The target, a MarR family EPS-associated transcriptional regulator from Betaproteobacteria, poses a problem of mixed chemistry. Its helical site sets proline, isoleucine and alanines among long, charged side chains, so a binder must cover a nonpolar patch while accommodating the charges around it.

Target sequence: MTSRQAKLQEDTYYRVMRLLEENPDLTQRELAQKLGVSVGGLNYCLKALTEKGLVKMQNFANSKNKFGYVYVLTPRGIAEKARLTSNFLKRKMEEYEALKAEIETLKLETLKTTPASTVKMQENNPGQL

Starting design, an 80-residue minibinder: GLMEIVRELAELLKSAKNKKLRYIGENIYKFFFEEDTSDFSERELIEFAVAFAVEALLNSKGENVEKIIEIKRRIEELLQ

Predicted structure:
Amino acid sequence: MTSRQAKLQEDTYYRVMRLLEENPDLTQRELAQKLGVSVGGLNYCLKALTEKGLVKMQNFANSKNKFGYVYVLTPRGIAEKARLTSNFLKRKMEEYEALKAEIETLKLETLKTTPASTVKMQENNPGQL
Amino acid sequence: GLMEIVRELAELLKSAKNKKLRYIGENIYKFFFEEDTSDFSERELIEFAVAFAVEALLNSKGENVEKIIEIKRRIEELLQ
């Protein structure tokens, strides 16, 4: 696994763990939608986190064999999430600065060719995240 | 040492008015005193303790901020 792939996987695990902690009432379909992945992709990630001891499946009732279950963070999972918060934030700030620099370069290039036509570019799309 | 400082942090947070701080404090206690952490080095445990203090600060909404900062500093001194 490359260093870039490892960082992307780490970010995905962080986002799943954060969503589980913040959204205990959402269905797995709704959680997958918030992550922008398939339900199958979410379940694969949950299985991986469970195998690492960071998440556990918890049954709340014994009355029916079709009762749903929830995933919760273990204490080890909460510790790992805390550790990853700093790393995730740092990487996102780096991505933001890189995007900001790219936009500044494009603005300068546009001003060289058609300076009057670039005035509205920033206000129409503030999607720098 | 580390275990005395993390107990102090857990107790501070478990008594907080803020529900998220209480949740963090409960899990500090569970991780450091109830989980089998023998697979982690002493340095890794110190790093987890710093991370928990940072999580507390991110969720404090102003509650106990100065105390949490002081505890974080004491934990970080163990890395030297």

Nothing here has been assayed; every structure and every effect on binding is a model's prediction. Each candidate is built on the current lead, initially the starting design. Numbered residues belong to the binder unless marked as the target's.

What follows from phenylalanine in place of Tyr23, aspartate in place of Asn27 and glutamine in place of Leu58? On helix 2, Tyr23 hydrogen-bonds to target Glu21 and joins Asn27 against target Ile78; Leu58 grazes target Thr85.

Prediction: The candidate ranks far lower, with no reliably modelled complex. Losing the tyrosine hydroxyl and putting a charge beside isoleucine may both contribute.

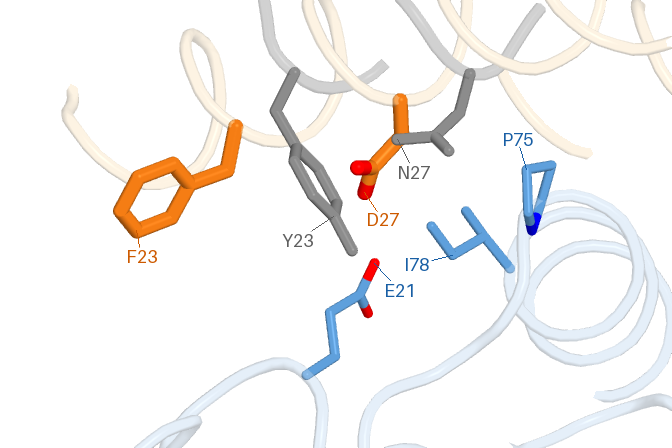
Asp27 and Phe23 are shown with target Glu21, Pro75 and Ile78, with old side chains gray, new ones orange and target residues blue. Here and below, any dashes link polar atoms that lie close in one sampled model; the text follows the consensus of the predictions, so the two can differ.

How does the design fare with asparagine in place of Glu35, tyrosine in place of Phe52 and glutamine in place of Glu55? Loop residue Glu35 touches target Pro75. On helix 3, Phe52 covers target Ile78 and Ala79, while Glu55 meets target Ala82 and salt-bridges target Lys81.

Prediction: Binding is predicted to diminish sharply, and the binder's placement is uncertain. Plausibly, the added hydroxyl suits the nonpolar patch poorly.

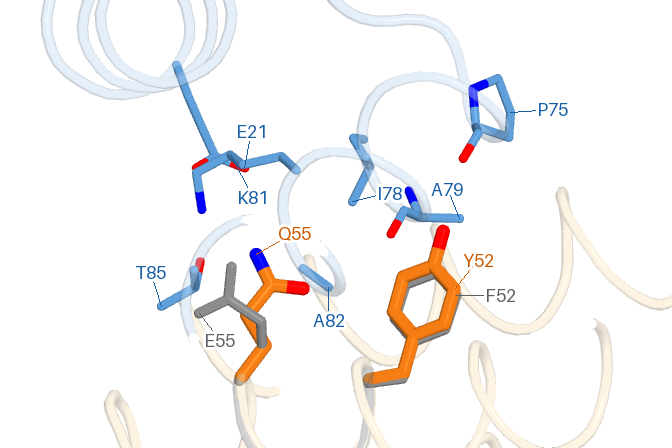
Gln55 and Tyr52, overlaid on the earlier pose, appear with target Ile78, Ala79, Lys81 and Ala82.

What about tryptophan in place of Asn27, asparagine in place of Phe40 and glutamate in place of Ala51? Asn27 contacts target Ile78, loop residue Phe40 rests against target Arg76, and Ala51 on helix 3 faces target Ala82 and Arg83.

Prediction: The set is predicted to be strongly deleterious. No dependable structure emerges, but glutamate may be too large for the space that alanine occupies.

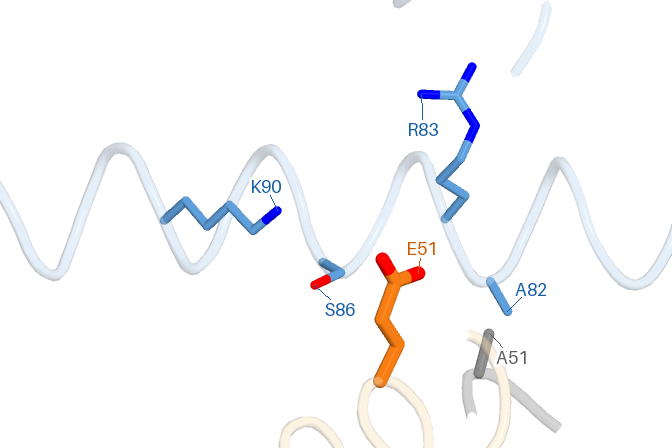
Glu51 is shown with target Ala82, Arg83, Ser86 and Lys90.

What happens with methionine in place of Lys30, lysine in place of Ala51 and leucine in place of Phe52? Lys30 on helix 2 lies against target Pro75; the other two cover target Ile78, Ala79, Ala82 and Arg83.

Prediction: This candidate is predicted to bind far worse and cannot be placed with confidence. Both charges have now fared badly at position 51, hinting at a size limit, though the accompanying replacements could be responsible.

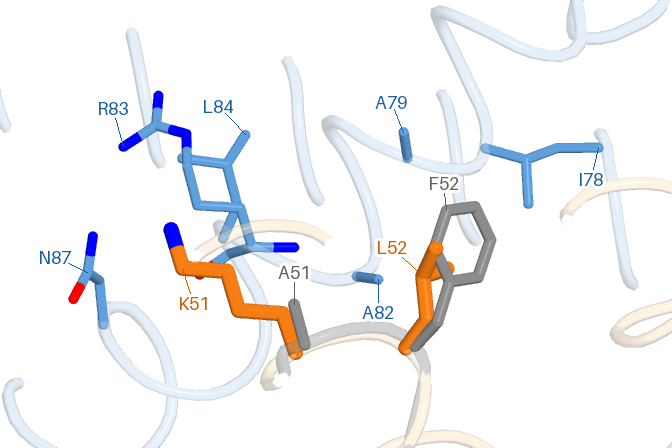
Leu52 and Lys51, overlaid on the earlier pose, appear with target Ile78, Ala79, Ala82 and Arg83.

Where does a candidate rank with isoleucine in place of both Tyr23 and Phe48, and glutamine in place of Ala51? Tyr23 contacts target Glu21 and Ile78. Phe48, on helix 3, lies over target Ala79 and Arg83, and Ala51 shares that arginine.

Prediction: It ranks far lower, its interface unresolved. Isoleucine offers neither tyrosine's hydrogen bond nor phenylalanine's reach, and glutamine may crowd the target helix.

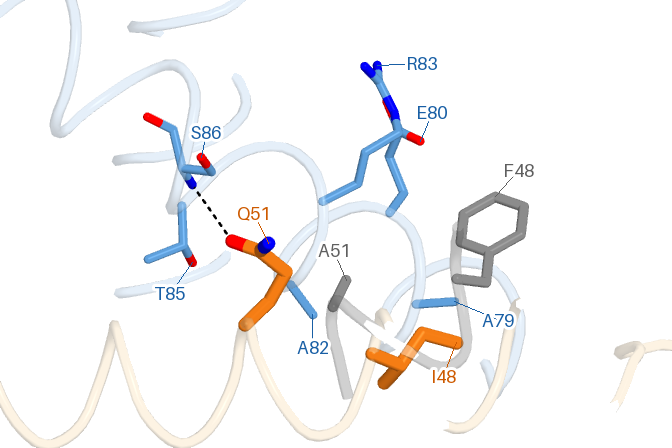
Gln51 and Ile48 are shown with target Ala79, Glu80, Ala82 and Arg83.

What comes of tryptophan in place of both Asp39 and Phe52, with phenylalanine in place of Ala51? Loop residue Asp39 salt-bridges target Arg76, while Ala51 and Phe52 sit over the target's central alanines.

Prediction: These replacements are predicted to destabilize the complex severely. The geometry is uncertain, but a salt bridge is forfeited and the larger rings may hold the helices apart.

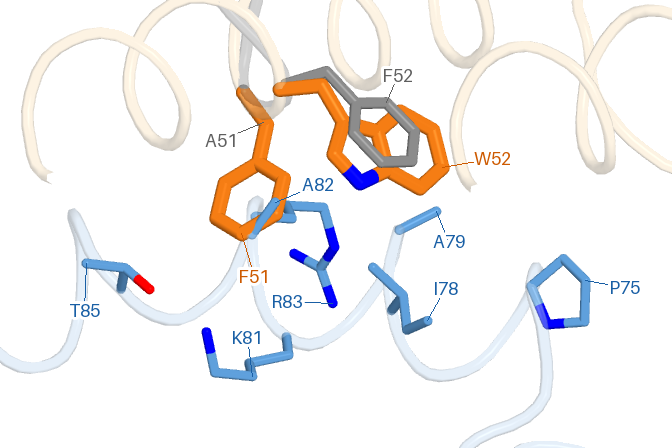
Phe51 and Trp52, overlaid on the earlier pose, appear with target Ile78, Ala79, Ala82 and Arg83.

How about arginine in place of Lys30, glutamate in place of Asp39 and tryptophan in place of Phe52? The originals touch target Pro75, target Arg76, and target Ile78 and Ala79, respectively.

Prediction: Much worse binding is predicted, without a trustworthy arrangement of the chains. With both charges preserved, suspicion falls on tryptophan's bulk, although it is not tested alone.

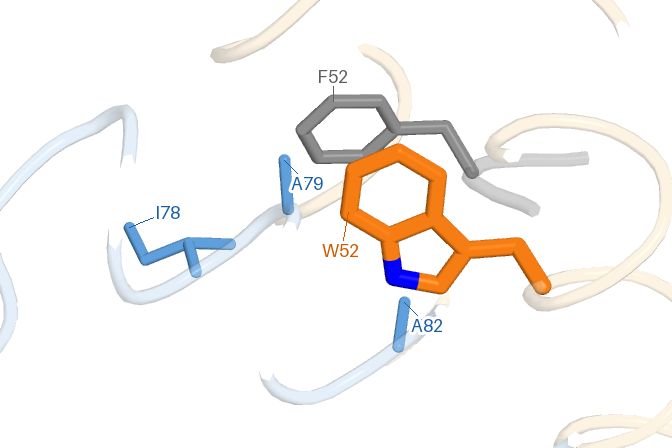
Trp52 is shown with target Ile78, Ala79 and Ala82.

What results from tryptophan in place of each of Asp36, Ala51 and Glu55? Loop residue Asp36 makes a backbone hydrogen bond with target Arg76; the other two span target Lys81, Ala82 and Arg83.

Prediction: The trio is predicted to be highly deleterious, and no clear binding mode appears. Two large rings on neighboring turns of helix 3 probably obstruct its approach.

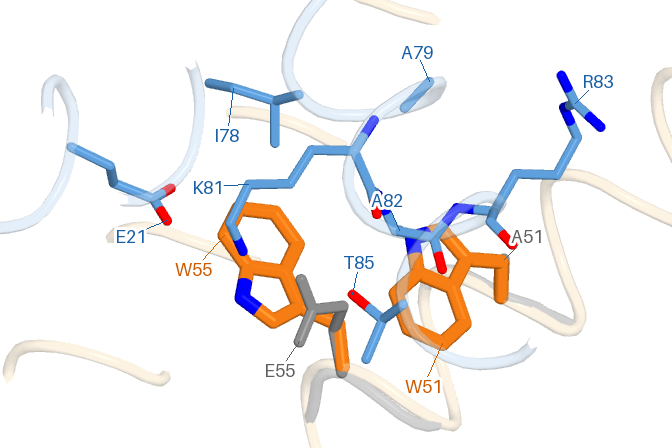
Trp51 and Trp55, overlaid on the earlier pose, appear with target Lys81, Ala82, Arg83 and Thr85.

What is the effect of histidine in place of Phe31, aspartate in place of Glu35 and valine in place of Phe48? Phe31 on helix 2 nestles against target Pro75, Arg76 and Ala79. Glu35 shares that proline, and Phe48 covers target Ala79 and Arg83.

Prediction: The candidate ranks far lower. Its contacts cannot be assigned, but losing both phenyl rings likely thins the nonpolar cover around target Ala79.

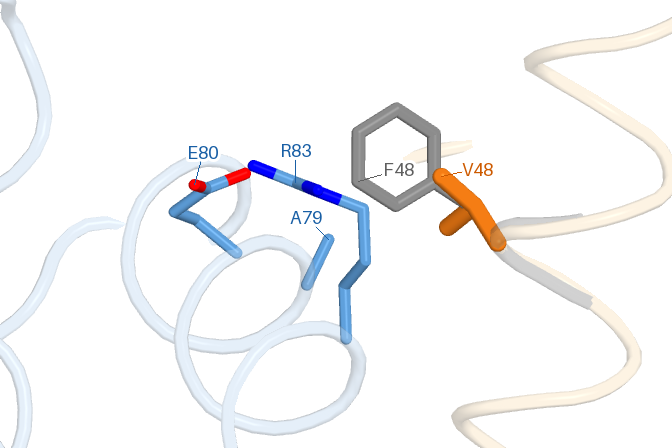
Val48, overlaid on the earlier pose, appears with target Ala79, Glu80 and Arg83.

What follows from glycine in place of both Ala51 and Lys61, with valine in place of Glu55? Ala51 faces target Ala82 and Arg83, Glu55 pairs with target Lys81, and loop residue Lys61 has no lasting target contact.

Prediction: The set is predicted to boost binding greatly, and this candidate becomes the current lead. Gly51 only skims the target, while Val55 rests on target Ala82 and Thr85. Elsewhere on helix 3, Glu47 now reaches target Arg83, Phe48 target Glu80, and Val54 target Ser86. Removing alanine's methyl group may let the helix settle closer, though no single replacement can claim the gain.

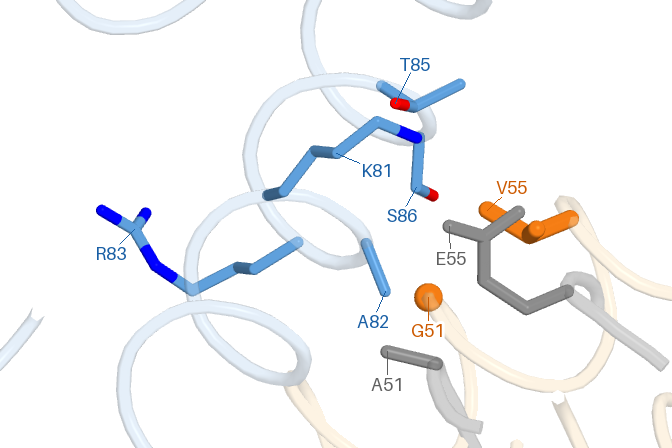
Val55 and Gly51 are shown with target Lys81, Ala82, Arg83, Thr85 and Ser86.

How does this lead respond to alanine in place of both Lys30 and Glu77, and isoleucine in place of Thr37? Lys30 touches target Pro75, loop residue Thr37 brushes target Arg76, and Glu77 on helix 4 has no steady target partner.

Prediction: The effect is predicted to be roughly neutral, so the lead stays. None of the new residues keeps a target contact, suggesting that those of Lys30 and Thr37 are dispensable.

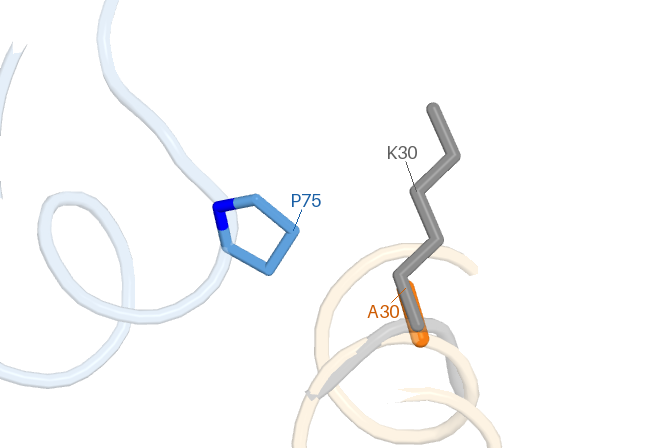
Ala30 is shown with target Pro75.

What about isoleucine in place of Thr37, threonine in place of Ile46 and alanine in place of Glu77? Only Thr37 reaches the target, lightly, at target Arg76.

Prediction: The candidate ranks about level and is not kept. Ile37 grazes the same arginine and the others remain outside the interface, which probably explains the indifference.

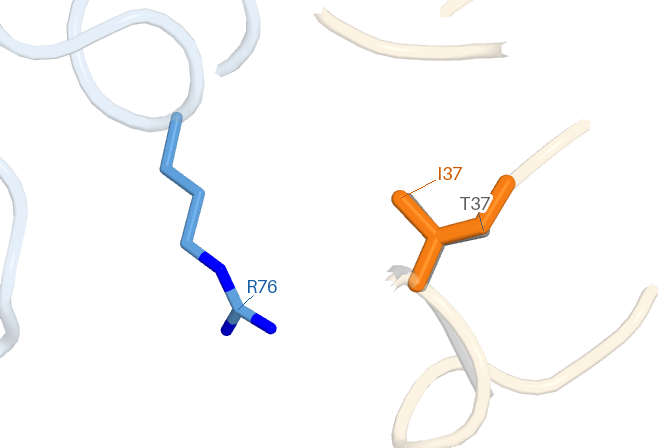
Ile37 is shown with target Arg76.

What happens with leucine in place of Tyr23, serine in place of Phe48 and tyrosine in place of Phe52? Tyr23 hydrogen-bonds to target Glu21; Phe48 covers target Ala79, Glu80 and Arg83; Phe52 covers target Ile78, Ala79 and Ala82.

Prediction: Binding is predicted to diminish greatly. Leu23 disengages, Ser48 makes only glancing contact, and Val54 leaves target Ser86. Tyr52 keeps its packing and hydrogen-bonds to the backbone of target Ala79, and Glu47 salt-bridges target Arg83, but these polar gains apparently cannot offset the losses.

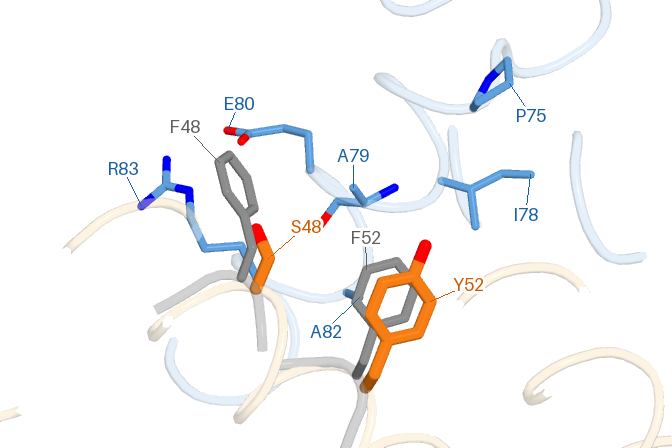
Tyr52 and Ser48 are shown with target Ile78, Ala79, Glu80, Ala82 and Arg83.

What comes of serine in place of Asp36, isoleucine in place of Val55 and glutamate in place of Leu58? Asp36 has its backbone bond with target Arg76, Val55 meets target Ala82 and Thr85, and Leu58 skims that threonine.

Prediction: The combination is predicted to destabilize the complex greatly. All three positions keep their contacts, yet Glu35 loses a salt bridge to target Arg76, Val54 leaves target Ser86, and Tyr23 shifts its packing from target Glu21 to target Ile78. The binder may have moved, but the local contacts do not explain why.

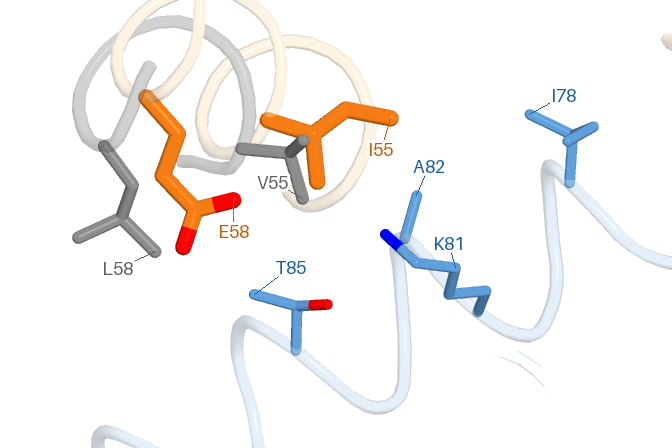
Ile55 and Glu58 are shown with target Ile78, Lys81, Ala82 and Thr85.

Where does a candidate rank with isoleucine in place of Thr37, arginine in place of Phe48 and serine in place of Glu70? Thr37 brushes target Arg76, Phe48 lies across target Ala79, Glu80 and Arg83, and Glu70 on helix 4 is outside the interface.

Prediction: It ranks higher and becomes the current lead. Arg48 still lies against target Ala79 and Arg83 and adds a salt bridge to target Glu80, which may outweigh repulsion from target Arg83. Ile37 and Ser70 make no steady target contact, so arginine is the likeliest contributor, though it is not isolated.

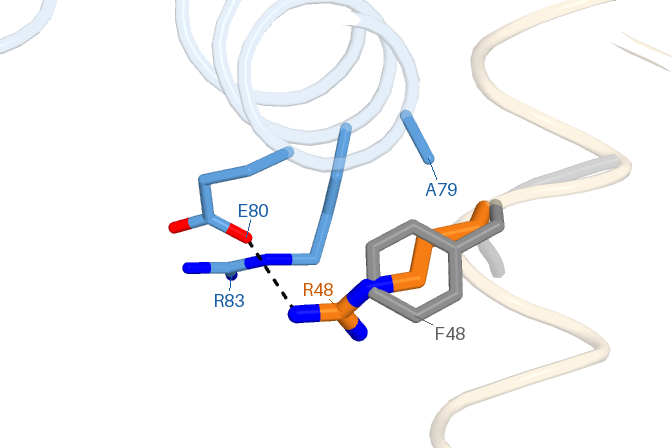
Arg48 is shown with target Ala79, Glu80 and Arg83.

What results from methionine in place of Phe31, asparagine in place of Asp39 and leucine in place of Phe40? All three engage target Arg76, the rings by packing and the aspartate by a salt bridge.

Prediction: This candidate is predicted to bind far worse. Met31 still meets target Arg76 and Ala79, but Asn39 and Leu40 scarcely reach the arginine, which seems to need its countercharge, its aromatic neighbors or both.

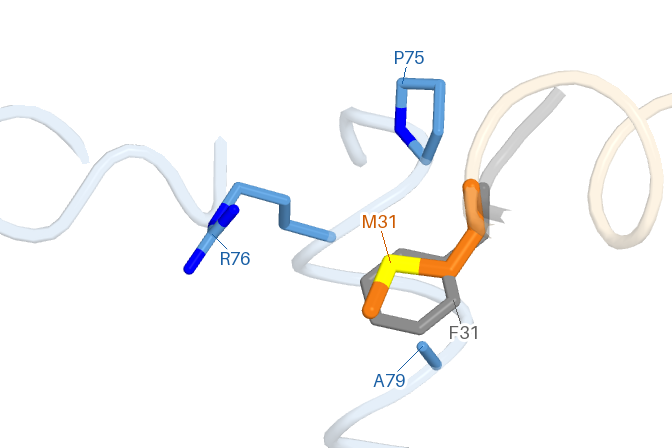
Met31 is shown with target Pro75, Arg76 and Ala79.

How does the design fare with methionine in place of Lys14 and glutamate in place of both Arg43 and Val55? Lys14 on helix 1 and Arg43 on helix 3 lack steady target contacts; Val55 touches target Ala82 and Thr85.

Prediction: The set is predicted to be about neutral, leaving the lead unchanged. Glu55 salt-bridges target Lys81 and hydrogen-bonds to target Thr85, but sits near the like charge of target Glu21, and Val54 leaves target Ser86. These effects may cancel, suggesting that valine is not essential to the earlier gain.

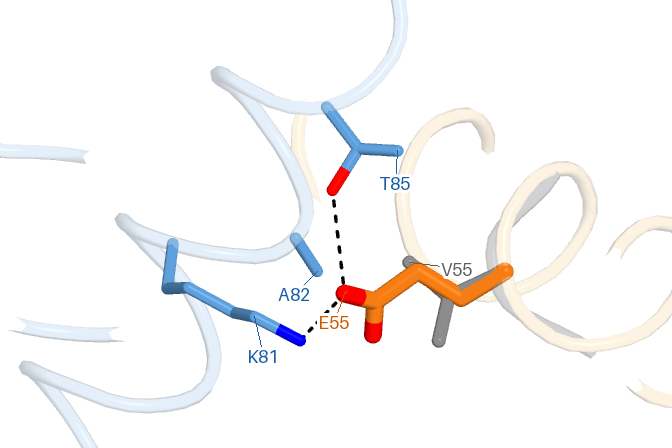
Glu55 is shown with target Lys81, Ala82 and Thr85.

What is the effect of methionine in place of Phe31, lysine in place of Asp39 and tryptophan in place of Arg48? Phe31 contacts target Arg76 and Ala79, Asp39 pairs with target Arg76, and Arg48 with target Glu80.

Prediction: The candidate ranks lower. Met31 and Trp48 preserve the packing, with Trp48 hydrogen-bonding to target Glu80, but Lys39 disengages and both Glu35 and Asp36 lose their bonds to target Arg76. The reversed charge probably unsettles the loop.

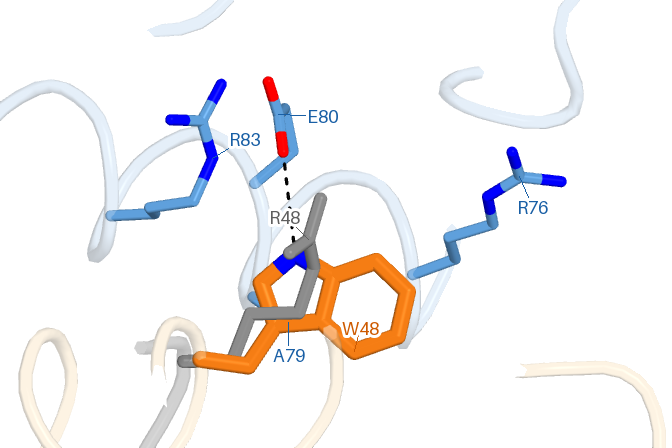
Trp48 is shown with target Arg76, Ala79, Glu80 and Arg83.

The best design overall carries Ile37, Arg48, Gly51, Val55, Gly61 and Ser70. It ranks far higher than the start, and its interface is confidently modelled.

Final sequence: GLMEIVRELAELLKSAKNKKLRYIGENIYKFFFEEDISDFSERELIERAVGFAVVALLNSGGENVEKIISIKRRIEELLQ

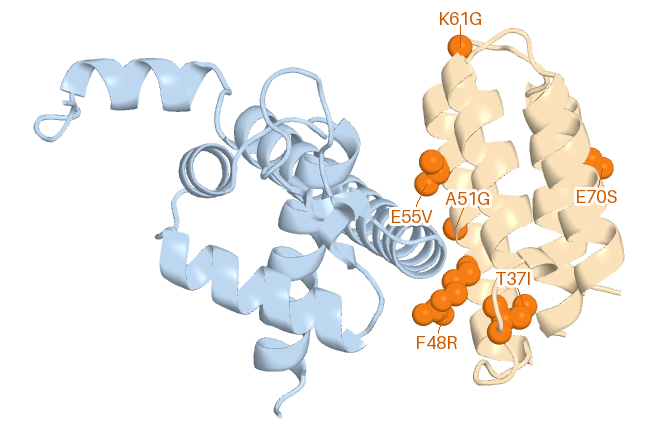
The whole final complex is shown with the target pale blue, the binder pale orange and side chains that differ from the start as orange spheres.

For this target, the predictions favor a closely fitting helix 3: glycine at 51, phenylalanine at 52 over target Ile78, Ala79 and Ala82, and valine or glutamate at 55. At 48 they favor arginine, long enough to pack and charged to pair with target Glu80. They also favor keeping Tyr23 bonded to target Glu21 and surrounding target Arg76 with the rings of Phe31 and Phe40 and the acids Glu35 and Asp39. Positions 30 and 37 appear tolerant. Because the replacements come in groups, the cautions are inferences: avoid large side chains at 51, substitutes for Phe52, short side chains at 48, and loss of the negative charge at 39.